The target is fatty acyl-CoA reductase from *Zophobas morio*, possibly only one domain of it.

Target sequence, numbered from its first residue: MSNNSQIVNFFKNQTIFLTGGTGLIGKLLVEKLLRTSFDVKKIYILVRAKHGKNCQQRFDHFFNNSCFEKINQENKSKVSFISGDCRKPDLGLKSEDVDILKTETTCIIHAAANVNFR

Starting nanobody, likewise numbered straight through from its first residue: QVQLVESGGGSVQAGGSLRLSCAASGYTFRILGMGWFRQAPGKEREGVAALYPFLDYIYYADSVKGRFTVSLDNAKNTVYLQMNSLKPEDTALYYCAADRFLISRNLGVEFKYYWGQGTQVTVSA

Structure prediction before any mutation:
């Protein structure tokens, strides 16, 4: 299995697109990446569209979990949300969001496919 | 590609102990966690125990807490399940699974889970 330094080095200076980021394992992964590596540039998290929520409300809702207690606001600001649906073939992405992801991301992580032990 | 090989199953009387092993081989770089599921006849598969070293996370099902211990020998890529104080209700096919990063350079990615073939645990009254 990969150890912490191998994983941190792998993610160094990466801009990441993450599906499944709102689940338990996804949030734990985000927390660890934000806590242990100042070299992660940005994390885009796929979320389903929610009626009536602005960007700040989505941000506050995502981080309203005790697992993020040790993460400062500067590192939290590395997280942005992209509306979509992992059940759809193209993830349901708007064309402008696809352009952003193709231009900025260096790594795509599909945590939505993780084995669920719970 | 990752291969998982379970061992250590068998028959034991209630109150006994067994230790299951699951050795991972092949491309193990992206394995973030390993653990155990079980399935008894006529029942749904349930998660038993798992550990995710990078995430500092260990899971135990309520039914096994205090009796089962999951551990890792990282040098051997082997996860263990120590099962103590076994009960007839623990009778099941136990199989291990590996959870990994599915990392892609494109937006379309085929998902693949890694599972062992299972090892039978039978606990008699």
């Amino acid at each position: 299995m990969s150890n912490n330094s191998q994983i941190v080095n792998f993610f160094k200076n990466q801009t990441i697109f993450l599906t499944g980021g709102t689940g338990l394992i996804g949030k734990l992964l985000v927390e660890k990446l934000l806590r242990t590596s100042f070299d992660v540039k940005k994390i885009y998290i796929l979320v389903r569209a929610k009626h009536g929520k602005n960007c700040q409300q989505r941000f506050d809702h995502f981080f309203n979990n005790s697992c993020f207690e040790k993460i400062n606001q500067e590192n939290k600001s590395k997280v942005s949300f992209i509306s979509g649906d992992c059940r759809k073939p193209d993830l349901g992405l708007k064309s402008e969001d696809v352009d952003i992801l193709k231009t900025e991301t260096t790594c795509i992580i599909h945590a939505a496919a993780n084995v669920n032990f719970r | 590609q990752v291969q998982l090989v379970e061992s250590g199953g068998g028959s034991v009387q209630a109150g006994g102990s067994l230790r299951l092993s699951c050795a991972a081989s092949g491309y193990t770089f992206r394995i973030l966690g390993m653990g155990w599921f079980r399935q008894a006849p006529g029942k749904e598969r349930e998660g038993v125990a798992a550990l995710y070293p990078f995430l500092d996370y260990i899971y135990y099902a309520d039914s096994v807490k205090g009796r089962f211990t999951v551990s890792l020998d990282n040098a051997k890529n082997t996860v263990y399940l120590q099962m103590n104080s076994l009960k007839p209700e623990d009778t099941a096919l136990y199989y291990c699974a590996a959870d990994r990063f599915l990392i892609s350079r494109n937006l379309g990615v085929e998902f693949k889970y890694y599972w062992g073939q299972g090892t039978q645990v039978t606990v008699s009254a």

All the structures and outcomes below were computed rather than measured, and no experiment has yet checked any of them.

The first variant carried three changes. Gly33Ala lay in CDR1, the first binding loop, where the glycine made only slight contact with the target's Met1. Asp99Leu and Ser104Thr lay in the long third loop, CDR3. Asp99 hydrogen-bonded to the target's Asn114 and to the backbone of Val115, and Ser104 shared a backbone-to-backbone hydrogen bond with Ile108. The variant was a better predicted binder than the starting design, so all three changes were carried forward as the current lead. The pose shifted, with Ala33 now against the target's Phe117 and Leu99 against Val115 and Phe117, while Thr104 had no lasting contact. Nonpolar side chains probably suit this nonpolar patch better than a charged one, though the three changes cannot be separated.

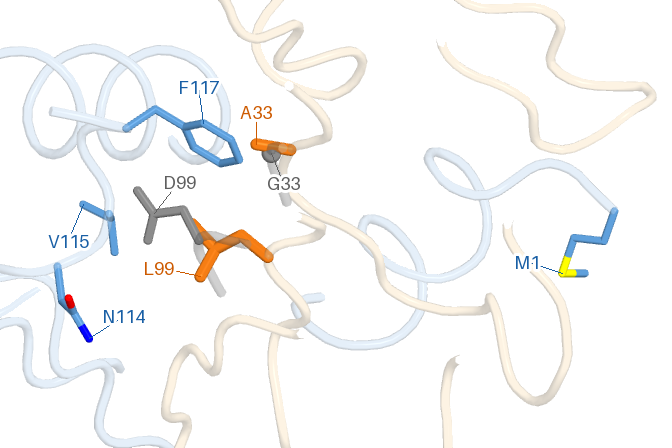
Asp99Leu and Gly33Ala, with the old side chains in gray, the new ones in orange and the target's Met1, Asn114, Val115 and Phe117 in blue. These views use one predicted model apiece and draw its polar contacts as dashes; the discussion ignores those that don't recur across predictions.

The next variant combined Phe29Thr in CDR1 with Glu110Thr and Phe111Glu in CDR3. Phe29 rested on the target's Gln6, Glu110 made slight contact with His110, and Phe111 covered the target's Ile109, His110, Ala111 and Val115. The calculation ranked this variant about level with the current lead, which stayed in place. Thr29 and Thr110 touched their neighbors only lightly, and Glu111 held no steady contact. The pose moved again, and Arg30 of the binder came to lie on the target's Phe10, which may have offset the contacts lost.

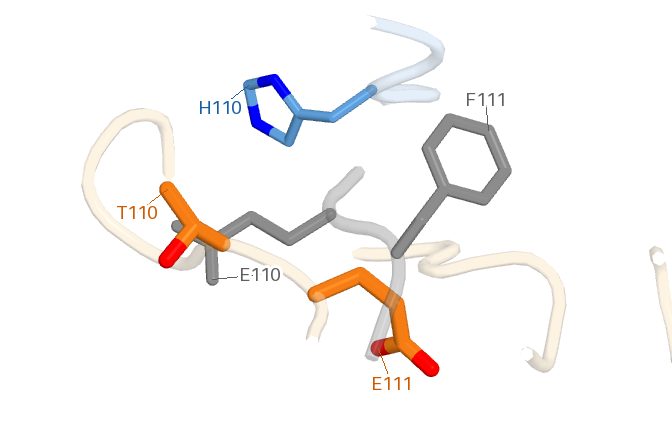
Phe111Glu and Glu110Thr beside the target's His110, with the old binder laid onto the new pose.

Phe54Leu, in CDR2, was then paired with Leu107Ser, in CDR3. Phe54 sat among the target's Asn4, Ile7, Leu29, Lys32 and Phe38, and its backbone hydrogen-bonded to Asn4 and Lys32. Leu107 rested on Thr106 and shared a backbone-to-backbone hydrogen bond with Ile108. Again there was no clear difference from the current lead, and neither change was kept. Leu54 still touched Ile7 and Lys32 and kept the backbone bond to Lys32, while Ser107 made only light contact. Leucine is smaller than phenylalanine but also nonpolar, which may be why the pair cost so little.

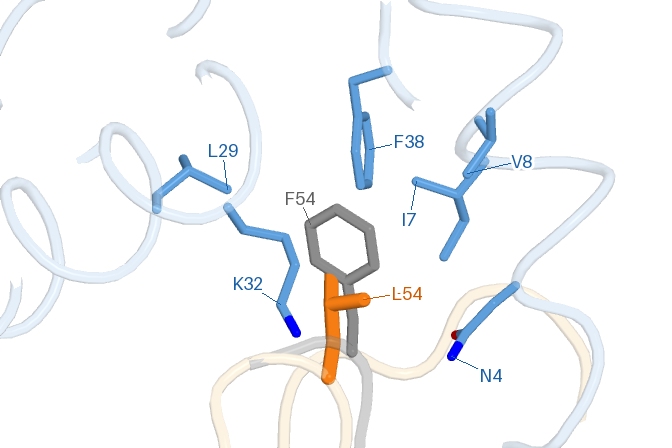
Phe54Leu among the target's Asn4, Ile7, Val8, Leu29, Lys32 and Phe38.

Another variant joined Ile31Tyr in CDR1, Ala50Asp in CDR2 and Leu99Asp in CDR3. Ile31 hydrogen-bonded through its backbone to the target's Asn3, Ala50 lay against Phe117, and Leu99 touched Val115 and Phe117. This was a poorer predicted binder, and the current lead stood. Asp50 did form a salt bridge with the target's Arg118, but Asp99 now met only Asn114, Tyr31 made slight contact with Ile7, and Ala33 came away from Phe117. The likely reading is that one new charge pair did not repay the nonpolar contact lost around Phe117.

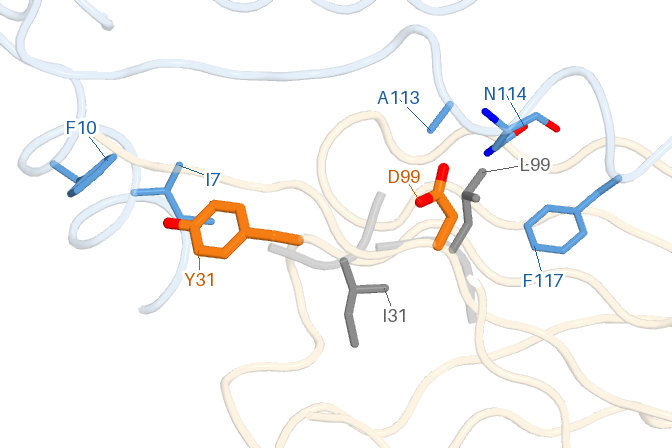
Leu99Asp and Ile31Tyr near the target's Ile7, Phe10, Ala113, Asn114 and Phe117, with the old binder laid onto the new pose.

Leu55Thr in CDR2 came together with Gly108Asp in CDR3. Leu55 sat on the target's Leu28 and Leu29, and Gly108 lightly touched Ile108. The calculation disfavored the pair, so neither was carried forward. Thr55 still reached both leucines, and Asp108 gained contact with the target's Ile108 and His110. A more polar side chain on the leucines, or a charge set beside an isoleucine, could account for the loss, but the two were not tested apart.

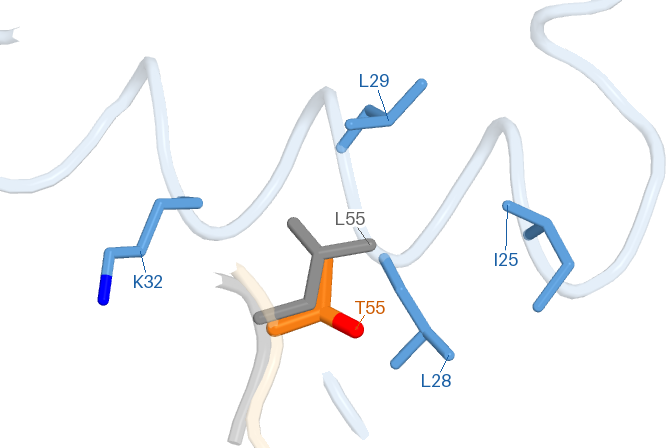
Leu55Thr against the target's Ile25, Leu28, Leu29 and Lys32.

Three CDR3 changes followed as one variant: Leu99Lys, Ile103Tyr and Tyr113Phe. Leu99 touched the target's Val115 and Phe117, Ile103 lay on Phe10, and Tyr113 rested on Asn114 and Phe117 while its side chain hydrogen-bonded to their backbones. The result was a poorer predicted binder, and the current lead was unchanged. Lys99 made only slight contact with Asn114 and Val115, and Tyr103 stayed on Phe10. Phe113, lacking the tyrosine's hydroxyl, kept nonpolar contact with Val115 and Phe117 but no hydrogen bond. That missing hydroxyl and the new charge at 99 are both plausible causes.

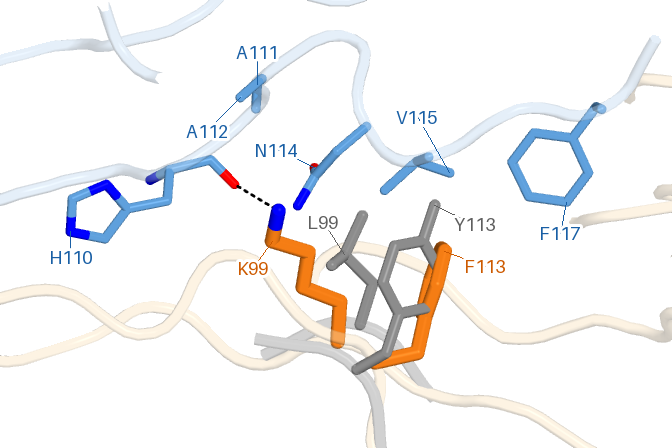
Tyr113Phe and Leu99Lys near the target's His110, Ala111, Ala112, Asn114, Val115 and Phe117, with the old binder laid onto the new pose.

Arg30Tyr in CDR1 was next combined with Leu55Phe in CDR2. Arg30 hydrogen-bonded through its backbone to the target's Asn3, and Leu55 again sat on Leu28 and Leu29. By the calculation this variant was far poorer, and it was set aside. Tyr30 moved onto the target's Ile7, and Phe55 kept both leucines. Elsewhere, Ile31 lost its backbone bond to Asn3 and Ala33 its contact with Phe117. These contacts do not fully explain so large a drop, nor do they show which change caused it.

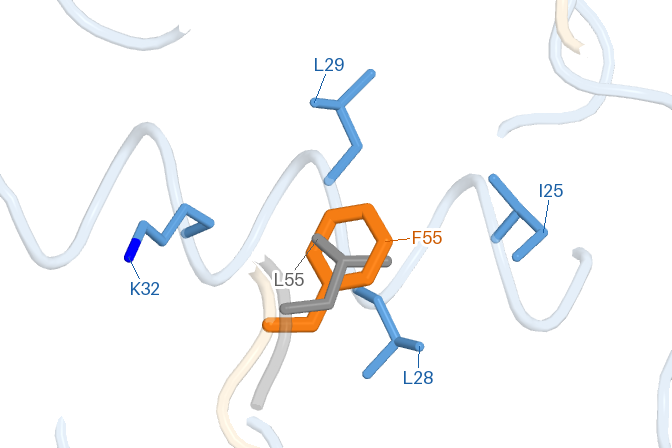
Leu55Phe against the target's Ile25, Leu28, Leu29 and Lys32.

The same two loops were altered by Arg30Asn and Phe54Ser. Arg30 made its backbone bond to the target's Asn3, while Phe54 held its broad contact with Asn4, Ile7, Leu29, Lys32 and Phe38. The pair was disfavored, and the current lead remained. Asn30 kept the backbone bond, but Ser54 only grazed Asn3, Asn4, Ile7 and Lys32. A small, polar serine probably cannot replace the large nonpolar ring, although the change at 30 may have contributed.

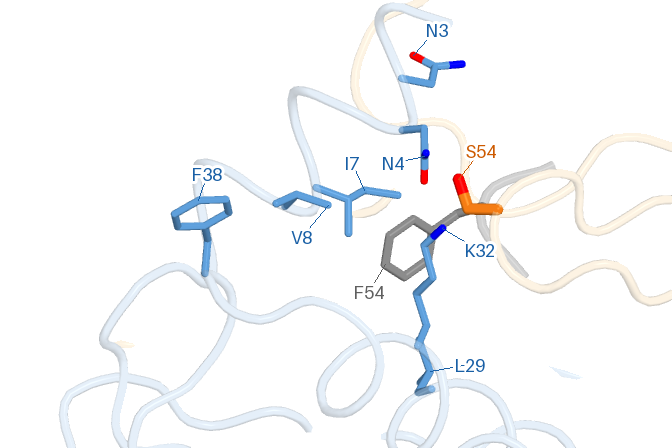
Phe54Ser near the target's Asn3, Asn4, Ile7, Val8, Leu29, Lys32 and Phe38.

Leu102Pro, in CDR3, was made alone. Leu102 had no steady contact with the target in the current lead. The proline was favored by the calculation, and it was carried forward. Pro102 rested on the target's His110 and shared a backbone-to-backbone hydrogen bond with it, while nearby Ile103 reached Phe11. Some CDR1 hydrogen bonds to Asn3 disappeared, so the gain was not uniform; the new hold on His110 is its likeliest source.

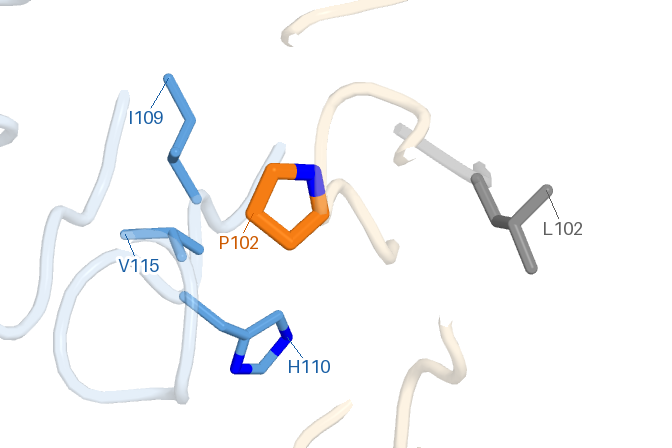
Leu102Pro near the target's Ile109, His110 and Val115, with the old binder laid onto the new pose.

A further variant held Phe29Met in CDR1, Phe54Leu in CDR2 and Arg105Gln in CDR3. Phe29 lay on the target's Gln6. Phe54 touched Asn4, Ile7, Lys32 and Leu33, with its backbone bonded to Lys32, and the side chain of Arg105 hydrogen-bonded to the backbone of Thr106. This combination was a poorer predicted binder than the current lead, which was retained. Met29 and Gln105 kept the old contacts, whereas Leu54 touched only Ile7 and Phe38. Pro102 also lost its backbone bond to His110. The smaller side chain at 54 may have mattered, but the contacts do not settle it.

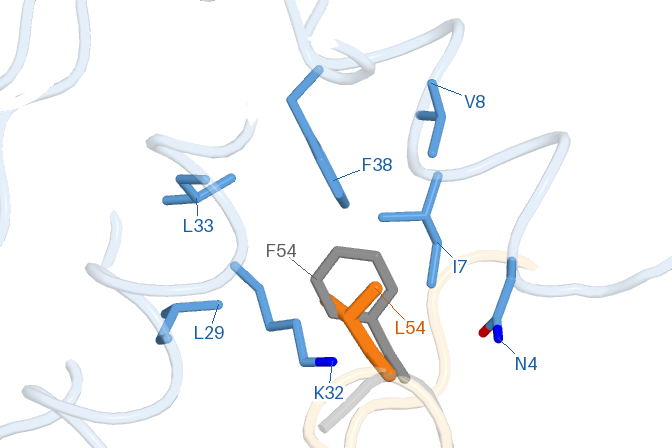
Phe54Leu among the target's Asn4, Ile7, Val8, Leu29, Lys32, Leu33 and Phe38.

Tyr57Arg was a single change in CDR2. Tyr57 lay across the target's Leu24, Ile25 and Leu28. The arginine proved far poorer in the prediction and was dropped. It kept contact with Leu28 alone, and Tyr59 also came away from Phe117. A positive charge is probably badly placed on this nonpolar helix surface, where an aromatic ring fits well.

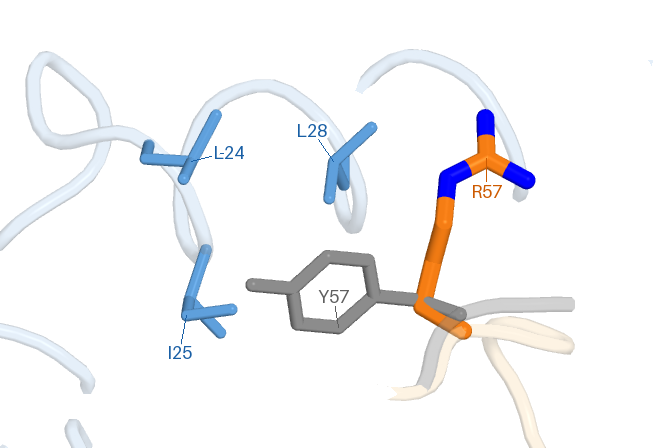
Tyr57Arg against the target's Leu24, Ile25 and Leu28.

Leu32Gly, in CDR1, was also made alone. Leu32 touched the target's Val115. Its replacement was strongly disfavored, and the current lead kept its leucine. Gly32 had no steady contact, and Arg30 lost its place on Phe10. Removing a nonpolar side chain is the likely cause, though one contact with Val115 seems little to explain so large a drop.

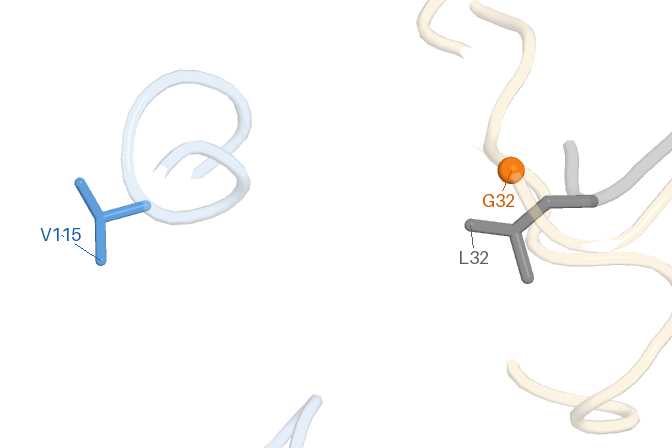
Leu32Gly beside the target's Val115.

Two CDR3 positions changed together in Pro102Phe and Leu107Pro. Pro102 held the target's His110 by contact and by its backbone bond, and Leu107 lay on Leu91, Leu101 and Ile108. The calculation placed this variant below the current lead, and neither change was adopted. Phe102 had no steady contact. Pro107 gained a backbone-to-backbone bond with Ile108 but left the two leucines. The lost hold on His110 is a reasonable suspect, though the change at 107 is not excluded.

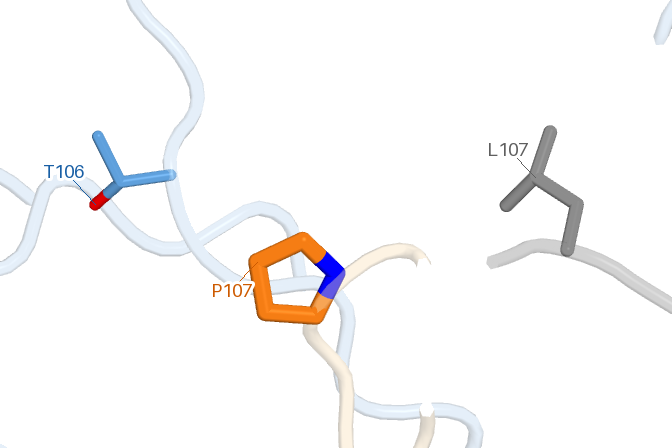
Leu107Pro near the target's Thr106, with the old binder laid onto the new pose.

Phe29Val in CDR1 was joined by Phe111Thr in CDR3. Phe29 rested on the target's Gln6, and Phe111 on His110. Together they gave a better predicted binder, and both entered the current lead. Val29 only grazed Ser2, and Thr111 made light contact with Ala113 and Asn114. Nearby, the backbone of Arg30 bonded to Ser2, and Ile31 settled on Met1. Since both new side chains touch less than the old ones, their own contacts do not explain the gain; the large aromatic rings may simply be unnecessary at these two places.

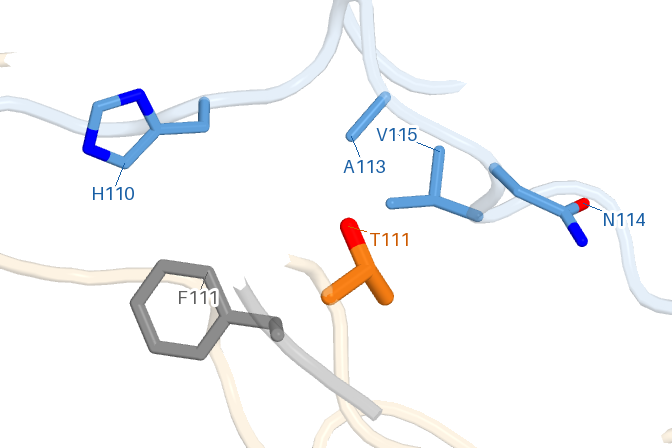
Phe111Thr near the target's His110, Ala113, Asn114 and Val115.

Arg30Gly was tried by itself in CDR1. Arg30 lay on the target's Phe10, and its backbone hydrogen-bonded to Ser2. The outcome was a far poorer predicted binder, so the arginine stayed. Gly30 held no steady contact, and contacts by Phe54 with Val8 and by Leu55 with Ile25 were lost as well. Glycine has no side chain to cover Phe10, which probably explains part of the drop.

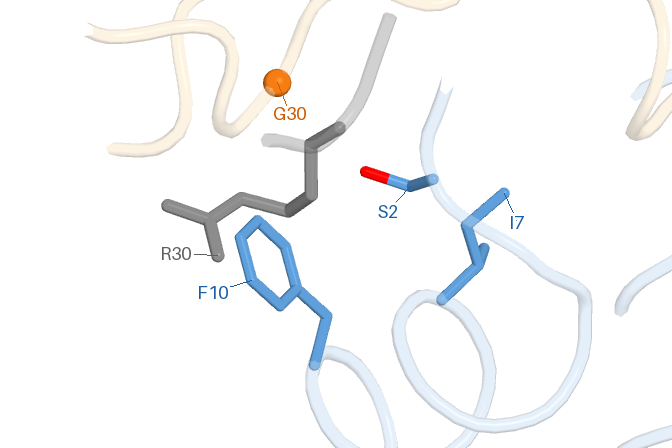
Arg30Gly near the target's Ser2, Ile7 and Phe10.

Asp56Glu in CDR2 accompanied Leu107Ile in CDR3. Asp56 formed a salt bridge with the target's Lys32, and Leu107 lay on Leu91 and Leu101. The variant came out level with the current lead, which was not replaced. Glu56 bridged both Lys32 and Arg35, and Ile107 kept both leucines. Each change preserved the character of the side chain, charged in one case and nonpolar in the other, which fits the small effect.

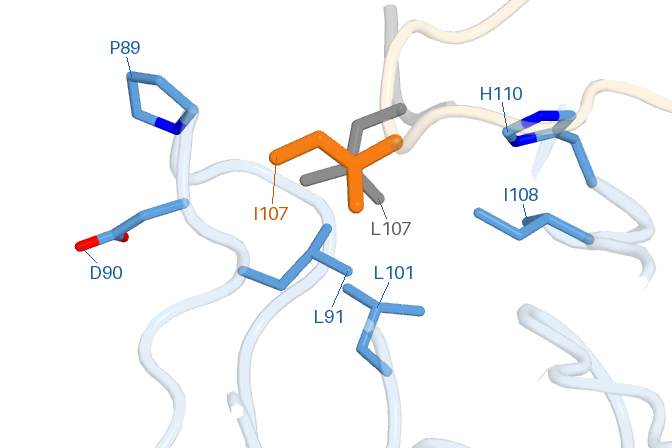
Leu107Ile near the target's Pro89, Asp90, Leu91, Leu101, Ile108 and His110.

No later variant displaced the lead that carried Phe29Val, Gly33Ala, Asp99Leu, Leu102Pro, Ser104Thr and Phe111Thr. It is the best design of the series, and a far better predicted binder than the starting one.

Best design: QVQLVESGGGSVQAGGSLRLSCAASGYTVRILAMGWFRQAPGKEREGVAALYPFLDYIYYADSVKGRFTVSLDNAKNTVYLQMNSLKPEDTALYYCAALRFPITRNLGVETKYYWGQGTQVTVSA

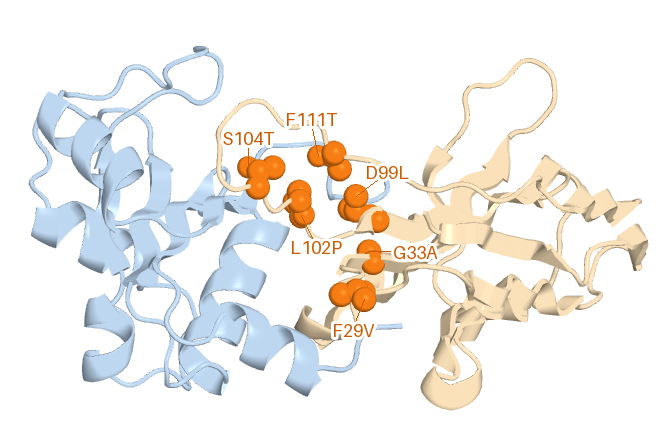
The whole complex, with the target in pale blue, the binder in pale orange and the side chains that differ from the starting design as orange spheres.

Taken together, the predictions favor a binder that covers this target's nonpolar surfaces and keeps charge for the basic residues beside them. In CDR2, Tyr57 belongs on Leu24, Ile25 and Leu28, and arginine there should be avoided; that test stood alone. Leu55 serves the same helix, and threonine and phenylalanine both appeared in disfavored pairs. Position 54 seems to want a large nonpolar side chain: phenylalanine is the safest choice, leucine gave mixed results, and serine fared poorly in company. An acid at 56 suits Lys32, whether aspartate or glutamate.

In CDR1, glycine is to be avoided at both 30 and 32, each tested alone. Arg30 covers Phe10, while Leu32 matters for reasons its contacts leave partly open, since it no longer touches Val115 in the best design. Near Val115 and Phe117, the predictions lean toward leucine at 99 over aspartate or lysine, and toward alanine at 33, though always with other changes present. Tyr113, which offers both a ring and a hydroxyl, is best kept on the same cautious terms.

Proline at 102, favored on its own, holds His110. Positions 29, 107 and 111 look more tolerant: neither 29 nor 111 needs a large aromatic ring, and 107 accepted serine or isoleucine without clear cost.